# A nanobody against the LtfC/p132/Gp6 beta-sandwich domain

The target is an LtfC/p132/Gp6 beta-sandwich domain-containing protein, and the sequence used here may be just one domain of it. The binding site lies mostly on beta strands, where exposed backbone runs alongside a patch of hydrophobic side chains. The binder is a 112-residue nanobody (VHH).

Target sequence: MTAATYDLVIDQGSDFAIDLTITEGGTAKNLTGYSGRAQIRTTHAATSTSASFTVTIVNAANGTMKLELQAATTTALAAGRYVYDLEIHTANDATVKRLIQGSVTINQQVTR

Starting nanobody: EVQLVESGGGLVQAGGSLRLSCVASGIDVEDAIIAWYRQPPGNERDWVATIAEDILLYADSVKGRFTVSRDNAKNTLYLQMNSLEPEDTATYYCWDRKYKIWGQGTLVTVSS

Predicted structure:
């Protein structure tokens, strides 16, 4: 299974949340024993992280998880285009799997 | 050549359910990244859900109520909408990421 490509659009100054269900062969993937991590960077090669999503495993048996950014974080991100990915991993990174990768567009806020 | 045709919209009472269909031609839904959007009356088009490979993604506002799925044999994407609320009233569109093609939309009206 290769990582899915999915692009995100996030409004600067607003909270952001999306919910995911991970499947394998049409069946929910059991996420027991996994944790998630997801980072936003200006480019794939950037040495510093522009922001990190909060990744929550909502129901491991049913393959559900959530990615969030708080309004404070989206306010602090300059408007523009970024790259991101989402990984799940086991303890000590014994298994690491990238689930999604793509771009993040931060739309400029007007009201401030 | 590439076309997406939505159907299944209609009038439903609050708390009810509808299943929307998006029939694709010129592409295989199995390999596609296809999203559902909705446009409430007088408002901008909002993202609802996406299927990308083995990843199902949902806006926080519809989690637990809406389920996206596909039937590869019928080359059709579905949006199952449960526990409908008046705020779900909108024209629903499917959208293909690769060709940037929209369907014509199907109107869903939820009465209180």
């Amino acid at each position: 299974m290769t990582a899915a490509t999915y692009d995100l659009v996030i409004d600067q100054g607003s909270d952001f949340a999306i919910d995911l269900t991970i499947t394998e062969g049409g069946t929910a993937k059991n996420l027991t024993g996994y944790s998630g991590r997801a980072q936003i960077r200006t480019t794939h090669a950037a040495t510093s992280t522009s922001a990190s999503f909060t990744v929550t495993i909502v129901n491991a048996a049913n393959g559900t998880m959530k990615l969030e950014l708080q309004a404070a974080t989206t306010t602090a991100l300059a408007a523009g285009r970024y790259v991101y990915d989402l990984e799940i991993h086991t303890a000590n990174d014994a298994t690491v799997k990238r689930l999604i990768q793509g771009s993040v567009t931060i739309n400029q806020q007007v009201t401030r | 050549e590439v076309q997406l045709v939505e159907s299944g919209g209609g009038l439903v009472q609050a708390g009810g359910s509808l299943r929307l269909s998006c029939v694709a031609s010129g592409i295989d839904v199995e390999d596609a990244i296809i999203a559902w959007y909705r446009q409430p009356p007088g408002n901008e088009r909002d993202w609802v859900a996406t299927i990308a490979e083995d990843i199902l993604l949902y806006a926080d506002s519809v989690k637990g109520r809406f389920t996206v799925s596909r039937d590869n044999a019928k080359n059709t994407l579905y949006l199952q909408m449960n526990s409908l609320e008046p705020e779900d009233t909108a024209t629903y569109y499917c959208w293909d990421r690769k060709y940037k093609i929209w369907g014509q939309g199907t109107l869903v009206t939820v009465s209180s």

All structures here are computed, so every effect on binding is a prediction and not a measurement. Residues are numbered sequentially along each chain, without an antibody numbering scheme.

In the starting model, the nanobody's CDR2 lies along a target strand, with binder D54, L56 and Y58 forming backbone hydrogen bonds to target T23, T21 and D19, respectively. Between them, binder I55 rests against target L20, I22 and I100, and binder L57 against target Y6 and L20. Binder W47 and T50 hydrogen-bond to target Y6. Salt bridges join binder D60 to target K66, binder K63 to target D19, and binder R97 to target D7.

Each candidate is built on the current lead, meaning the best design so far, and is compared with it.

## CDR1 and the CDR2 strand

Provided D31N is present, the binder's predicted hold on the target stays about the same. Position 31 is in CDR1, and neither aspartate nor asparagine makes lasting contact with the target, which may be why removing the charge matters so little. The starting design remains the current lead.

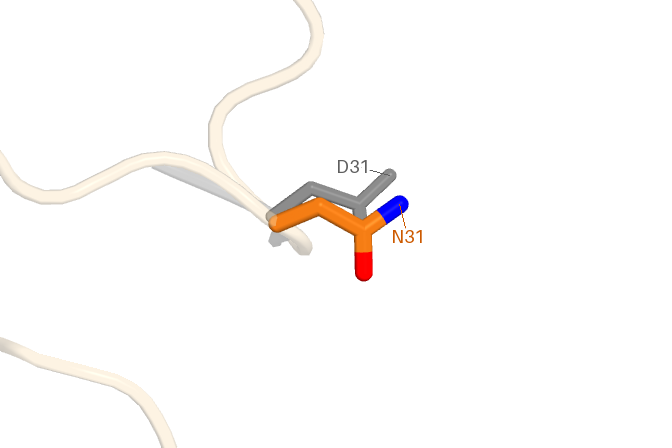
Binder D31N, with the old side chain in gray and the new one in orange; target residues, blue in close-ups, are too distant to appear here. Dashes in these pictures mark polar contacts in a single prediction; the text goes by what most predictions agree on, which may be fewer bonds.

In the event of I55V, predicted affinity for the target will probably stay put. Valine is a carbon shorter than isoleucine but shares its branching next to the backbone. It keeps the CDR2 contacts with target L20, I22 and I100 and adds target L99, so the patch appears to accept either residue. The current lead is unchanged.

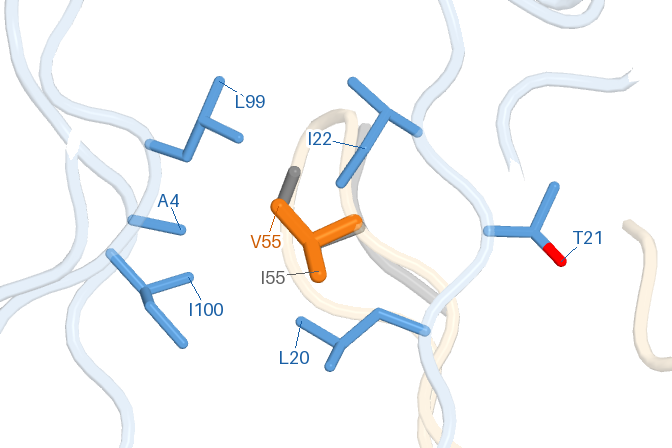
Binder I55V among target A4, L20, T21, I22, L99 and I100.

For the E53V candidate, the predicted verdict is an impaired binder. Binder E53, in CDR2, lies against target A4, and with valine the model finds no reliable placement. A hydrophobic residue might seem a good partner for alanine, but valine also restricts the backbone, which may not suit this part of the loop. The mutation is dropped.

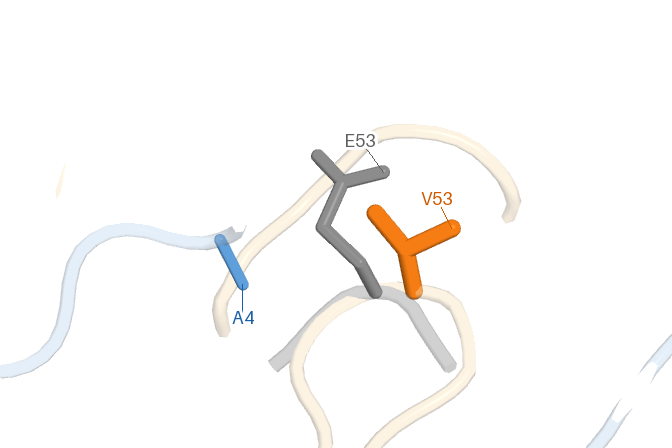
Binder E53V beside target A4.

If we introduce I55A, what we expect to see is far looser binding. The complex is no longer modelled with confidence, so there are no new contacts to read. Alanine's lone methyl group probably cannot fill the space between target L20, I22 and I100 as isoleucine and valine do. The current lead keeps I55.

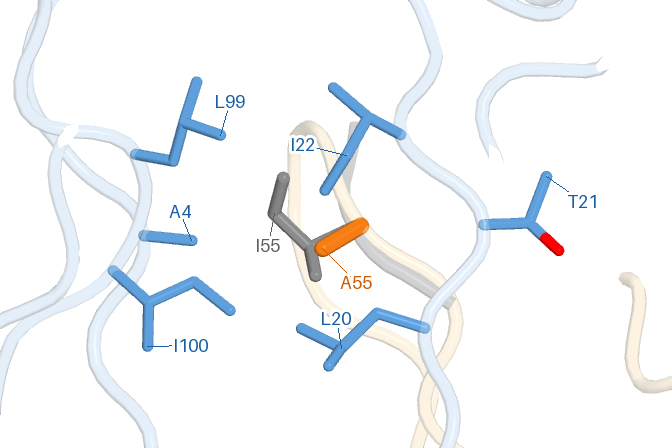
Binder I55A among target A4, L20, T21, I22, L99 and I100.

The combined effect of T50I, D54G and L57F on predicted binding is a large impairment. In the current lead, binder T50 hydrogen-bonds to target Y6, binder D54 bonds to target T23, and binder L57 touches target Y6 and L20. The candidate has no dependable bound structure. Losing the threonine hydroxyl, loosening the backbone with glycine or crowding the interface with phenylalanine could each be responsible, and the three cannot be separated. None is kept.

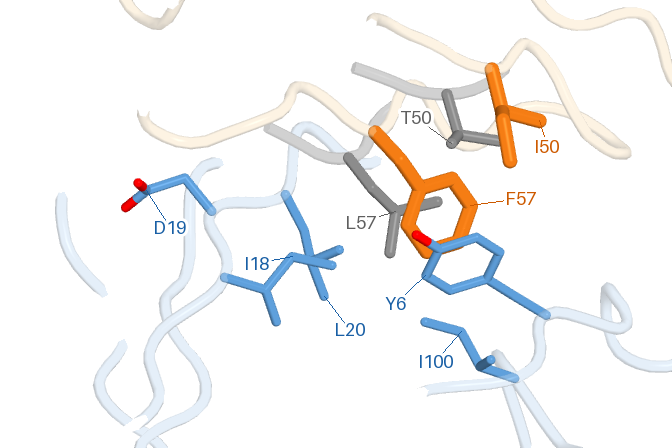
Binder L57F and T50I with target Y6, I18, D19, L20 and I100.

Modelled engagement of the target by the Y58E candidate wanes sharply. Binder Y58 pairs its backbone with target D19, whereas the glutamate version cannot be placed with any certainty. A backbone bond needs no particular side chain, so a plausible cause is the new negative charge near target D19, which already has binder D60 close by. Tyrosine stays.

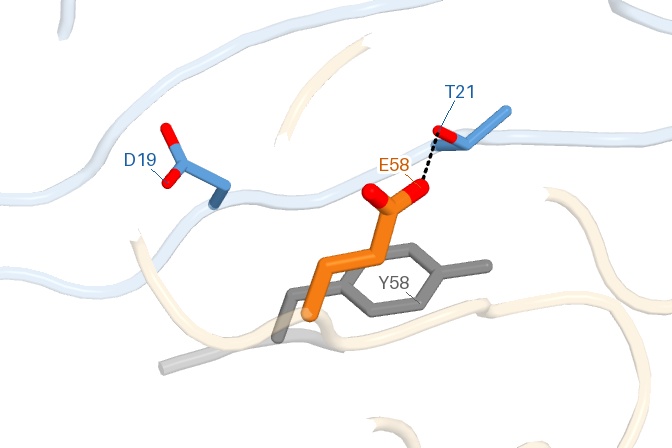
Binder Y58E next to target D19 and T21.

## Around the target's N-terminal strand and hydrophobic patch

With I33T present, the binder's grip on the target is expected to hold steady. Binder I33, in CDR1, only grazes target T5 and Y6, while threonine brings a hydroxyl and hydrogen-bonds to the backbone of target T5. Elsewhere, binder Y58 loses its backbone bond to target D19, and binder D60 loses its salt bridge to target K66. The gain and the losses may cancel, and the current lead does not change.

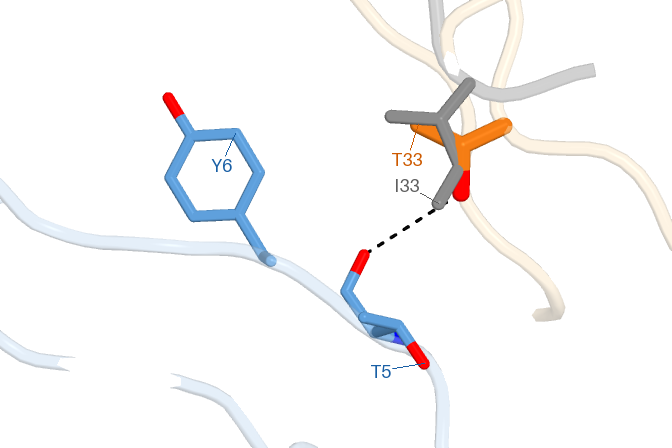
Binder I33T beside target T5 and Y6.

In the event of T50I, L56Y and Y58E together, computed affinity decreases greatly. These mutations remove the hydroxyl facing target Y6, put a large ring where binder L56 lies over target T21 and T23, and add an acid near target D19. No trustworthy arrangement of the complex emerges. Y58E is very damaging alone and could account for the result, so little can be concluded about the other two. The candidate is set aside.

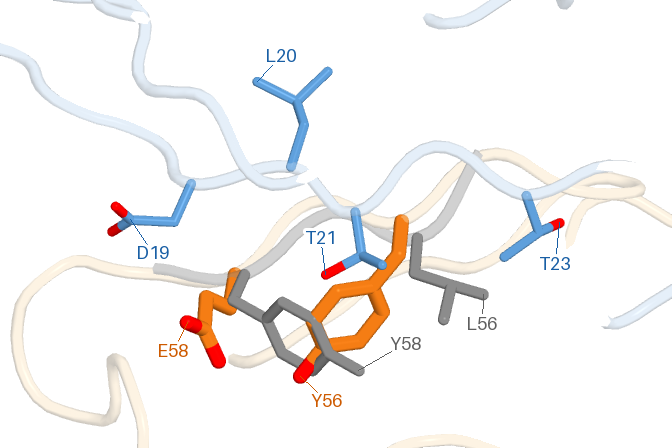
Binder L56Y and Y58E, laid onto the earlier design's pose, with target D19, L20, T21 and T23.

The A52Y candidate receives a predicted verdict of severely impaired binding. Binder A52, in CDR2, makes only glancing contact with target A4, and the tyrosine version has no well-defined position on the target. Light contact need not mean spare room, and the ring is probably too large to fit beside the target's N-terminal strand. Alanine stays.

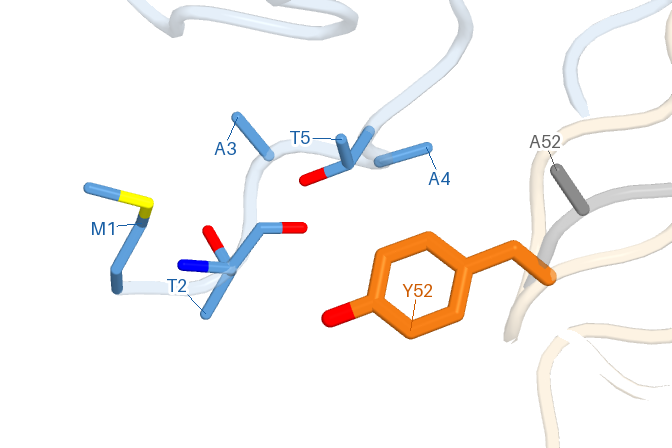
Binder A52Y near target M1, T2, A3, A4 and T5.

If we introduce D31N, I33T and I55V together, the model shows tighter binding. Binder N31 still has no steady partner, T33 bonds to the backbone of target T5, and V55 adds target L99 to its hydrophobic neighbors. Binder R97, in CDR3, now also leans on target T5, while the Y58 backbone bond and the D60 salt bridge are lost, as with I33T alone. Each mutation is about neutral by itself, so small benefits may be adding up, and no single one can take the credit. This candidate becomes the current lead, carrying all three forward.

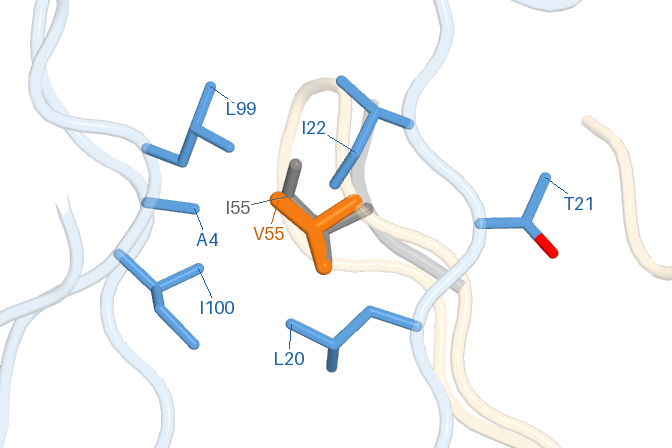
Binder I55V in the combined candidate, with target A4, L20, T21, I22, L99 and I100.

L57I is a probable improvement in predicted binding to the target. In the current lead, binder L57 touches target Y6, I18 and L20, and isoleucine in this model retains Y6 and L20. The contacts do not explain the gain. One possibility is that isoleucine, which favors extended backbone, steadies CDR2 as it pairs with the target strand. L57I joins the current lead.

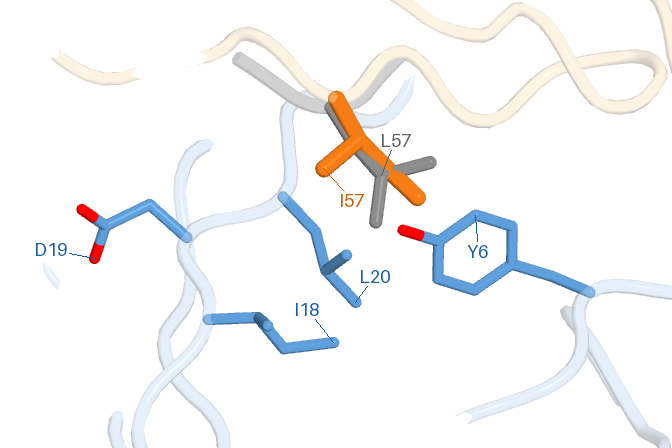
Binder L57I with target Y6, I18, D19 and L20.

Engagement of the target by the E53G candidate is predicted to intensify greatly. Glutamate rests against target A4, whereas glycine hardly reaches it. Binder D60 also no longer sits close to the like-charged target D19, and binder K63 loses its packing against that residue. Relief of repulsion may help. Glycine may also allow a backbone shape that is harder for glutamate and harder still for valine, which would fit the E53V result. E53G is carried into the current lead.

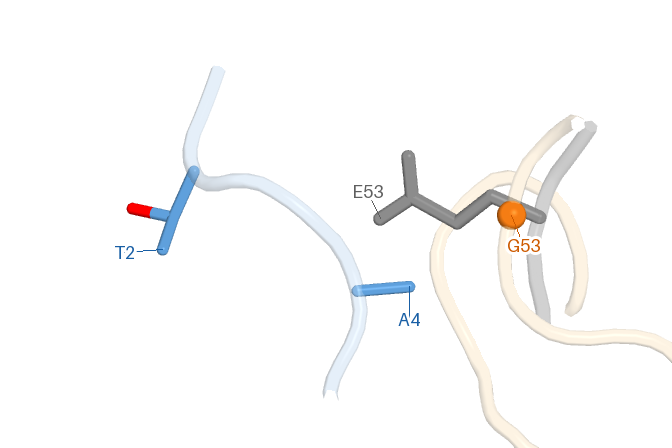
Binder E53G near target T2 and A4.

Provided N31L is present, the modelled hold on the target is about unchanged. Binder N31 only brushes target M1 and A4 in the current lead, and leucine finds no stable contact, so its hydrophobic surface seems to go unused. Binder D60 is again near target D19, and binder K63 regains its packing there. The current lead keeps N31.

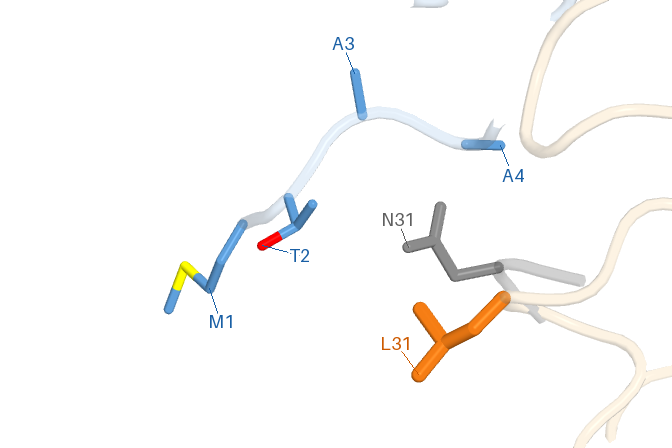
Binder N31L near target M1, T2, A3 and A4.

## The CDR2 turn and its neighboring side chains

In the event of A52S, G53S and D54N together, predicted affinity falls steeply. Where alanine and glycine make only faint contact, both serines press against target A4, with S52 bonding to the backbone of target T5 and S53 to that of target T2. Binder N54 preserves the bonds to target T23 but lacks the salt bridge that D54 makes with target K97 in the current lead.

Nearby, binder V55 trades target L99 for A4, binder T33 and R97 lose their packing against target T5, and binder D60 again lies near target D19. The missing charge, the loss of glycine or the shifted packing may outweigh the new hydrogen bonds, but this candidate cannot tell us which. It is not adopted.

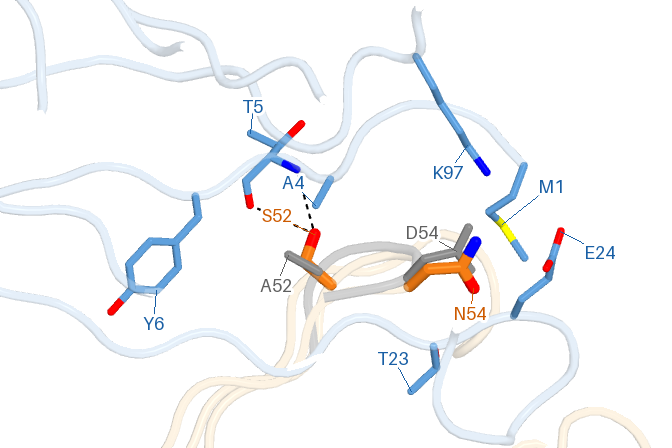
Binder D54N and A52S with target M1, A4, T5, Y6, T23, E24 and K97.

For the candidate combining N31D, L56V and I57T, the computed verdict is an impaired binder. Binder D31 has no regular contact with the target. Binder V56 keeps the backbone bond to target T21 but no longer reaches target T23 as leucine does. Binder T57 touches target Y6, I18 and L20, as I57 does in the current lead, and adds a hydrogen bond to Y6. Since earlier single mutations at position 31 have little effect, the likelier costs are the shorter side chain at 56 and a polar group in hydrophobic surroundings at 57, though neither is isolated. The current lead stands.

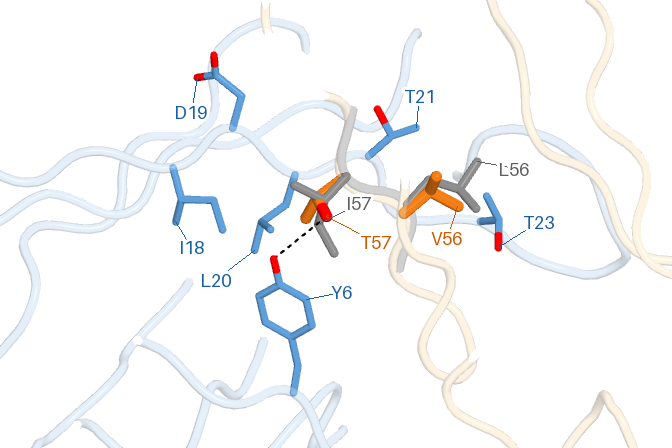
Binder I57T and L56V with target Y6, I18, D19, L20, T21 and T23.

If we introduce V55L, the prediction is much looser binding. Leucine meets the same target residues as valine, namely L20, I22, L99 and I100, so the contacts alone give no explanation. Valine and isoleucine both fare well here, while alanine and leucine fare badly. That pattern suggests a need for branching at the beta carbon, either to fit the patch or to keep the strand extended. Valine stays.

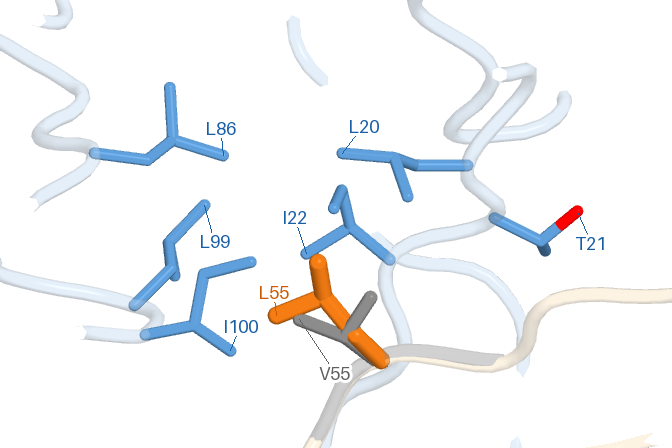
Binder V55L among target L20, T21, I22, L86, L99 and I100.

## The whole interface

The best design overall carries D31N, I33T, E53G, I55V and L57I. It is predicted to bind far better than the starting nanobody, and its interface is modelled with confidence.

Final nanobody: EVQLVESGGGLVQAGGSLRLSCVASGIDVENATIAWYRQPPGNERDWVATIAGDVLIYADSVKGRFTVSRDNAKNTLYLQMNSLEPEDTATYYCWDRKYKIWGQGTLVTVSS

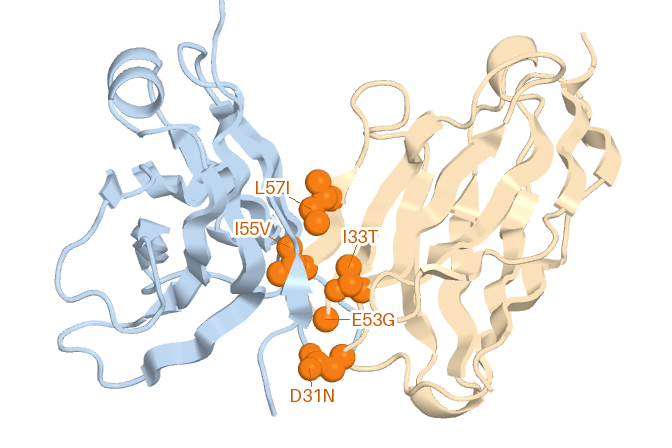
The whole final complex, with the target in pale blue, the binder in pale orange and the side chains that differ from the start as orange spheres.

The predictions favor a binder whose CDR2 pairs with the target's strand, through backbone bonds from binder positions 54 and 56 to target T23 and T21. The interleaved positions do best with beta-branched hydrophobic side chains: valine or isoleucine at 55, against target L20, I22 and I100, and isoleucine at 57, against target Y6, I18 and L20. Glycine is strongly preferred at binder position 53, next to a small alanine at 52.

Around this core, the models support keeping binder T50 against target Y6, D54 paired with target K97 and L56 over target T23, although these three are changed only in combinations. Binder T33 bonds to the backbone of target T5, and binder K63 and R97 supply positive charges for target D19 and D7. Binder position 31 tolerates acidic, polar and hydrophobic residues.

On the binder, the predictions argue against a bulky ring at 52, valine at 53, alanine or leucine at 55, and glutamate at 58 beside target D19. They also caution against adding polar residues to CDR2 just for their hydrogen bonds, since the candidates that gain such bonds are predicted to bind less well overall.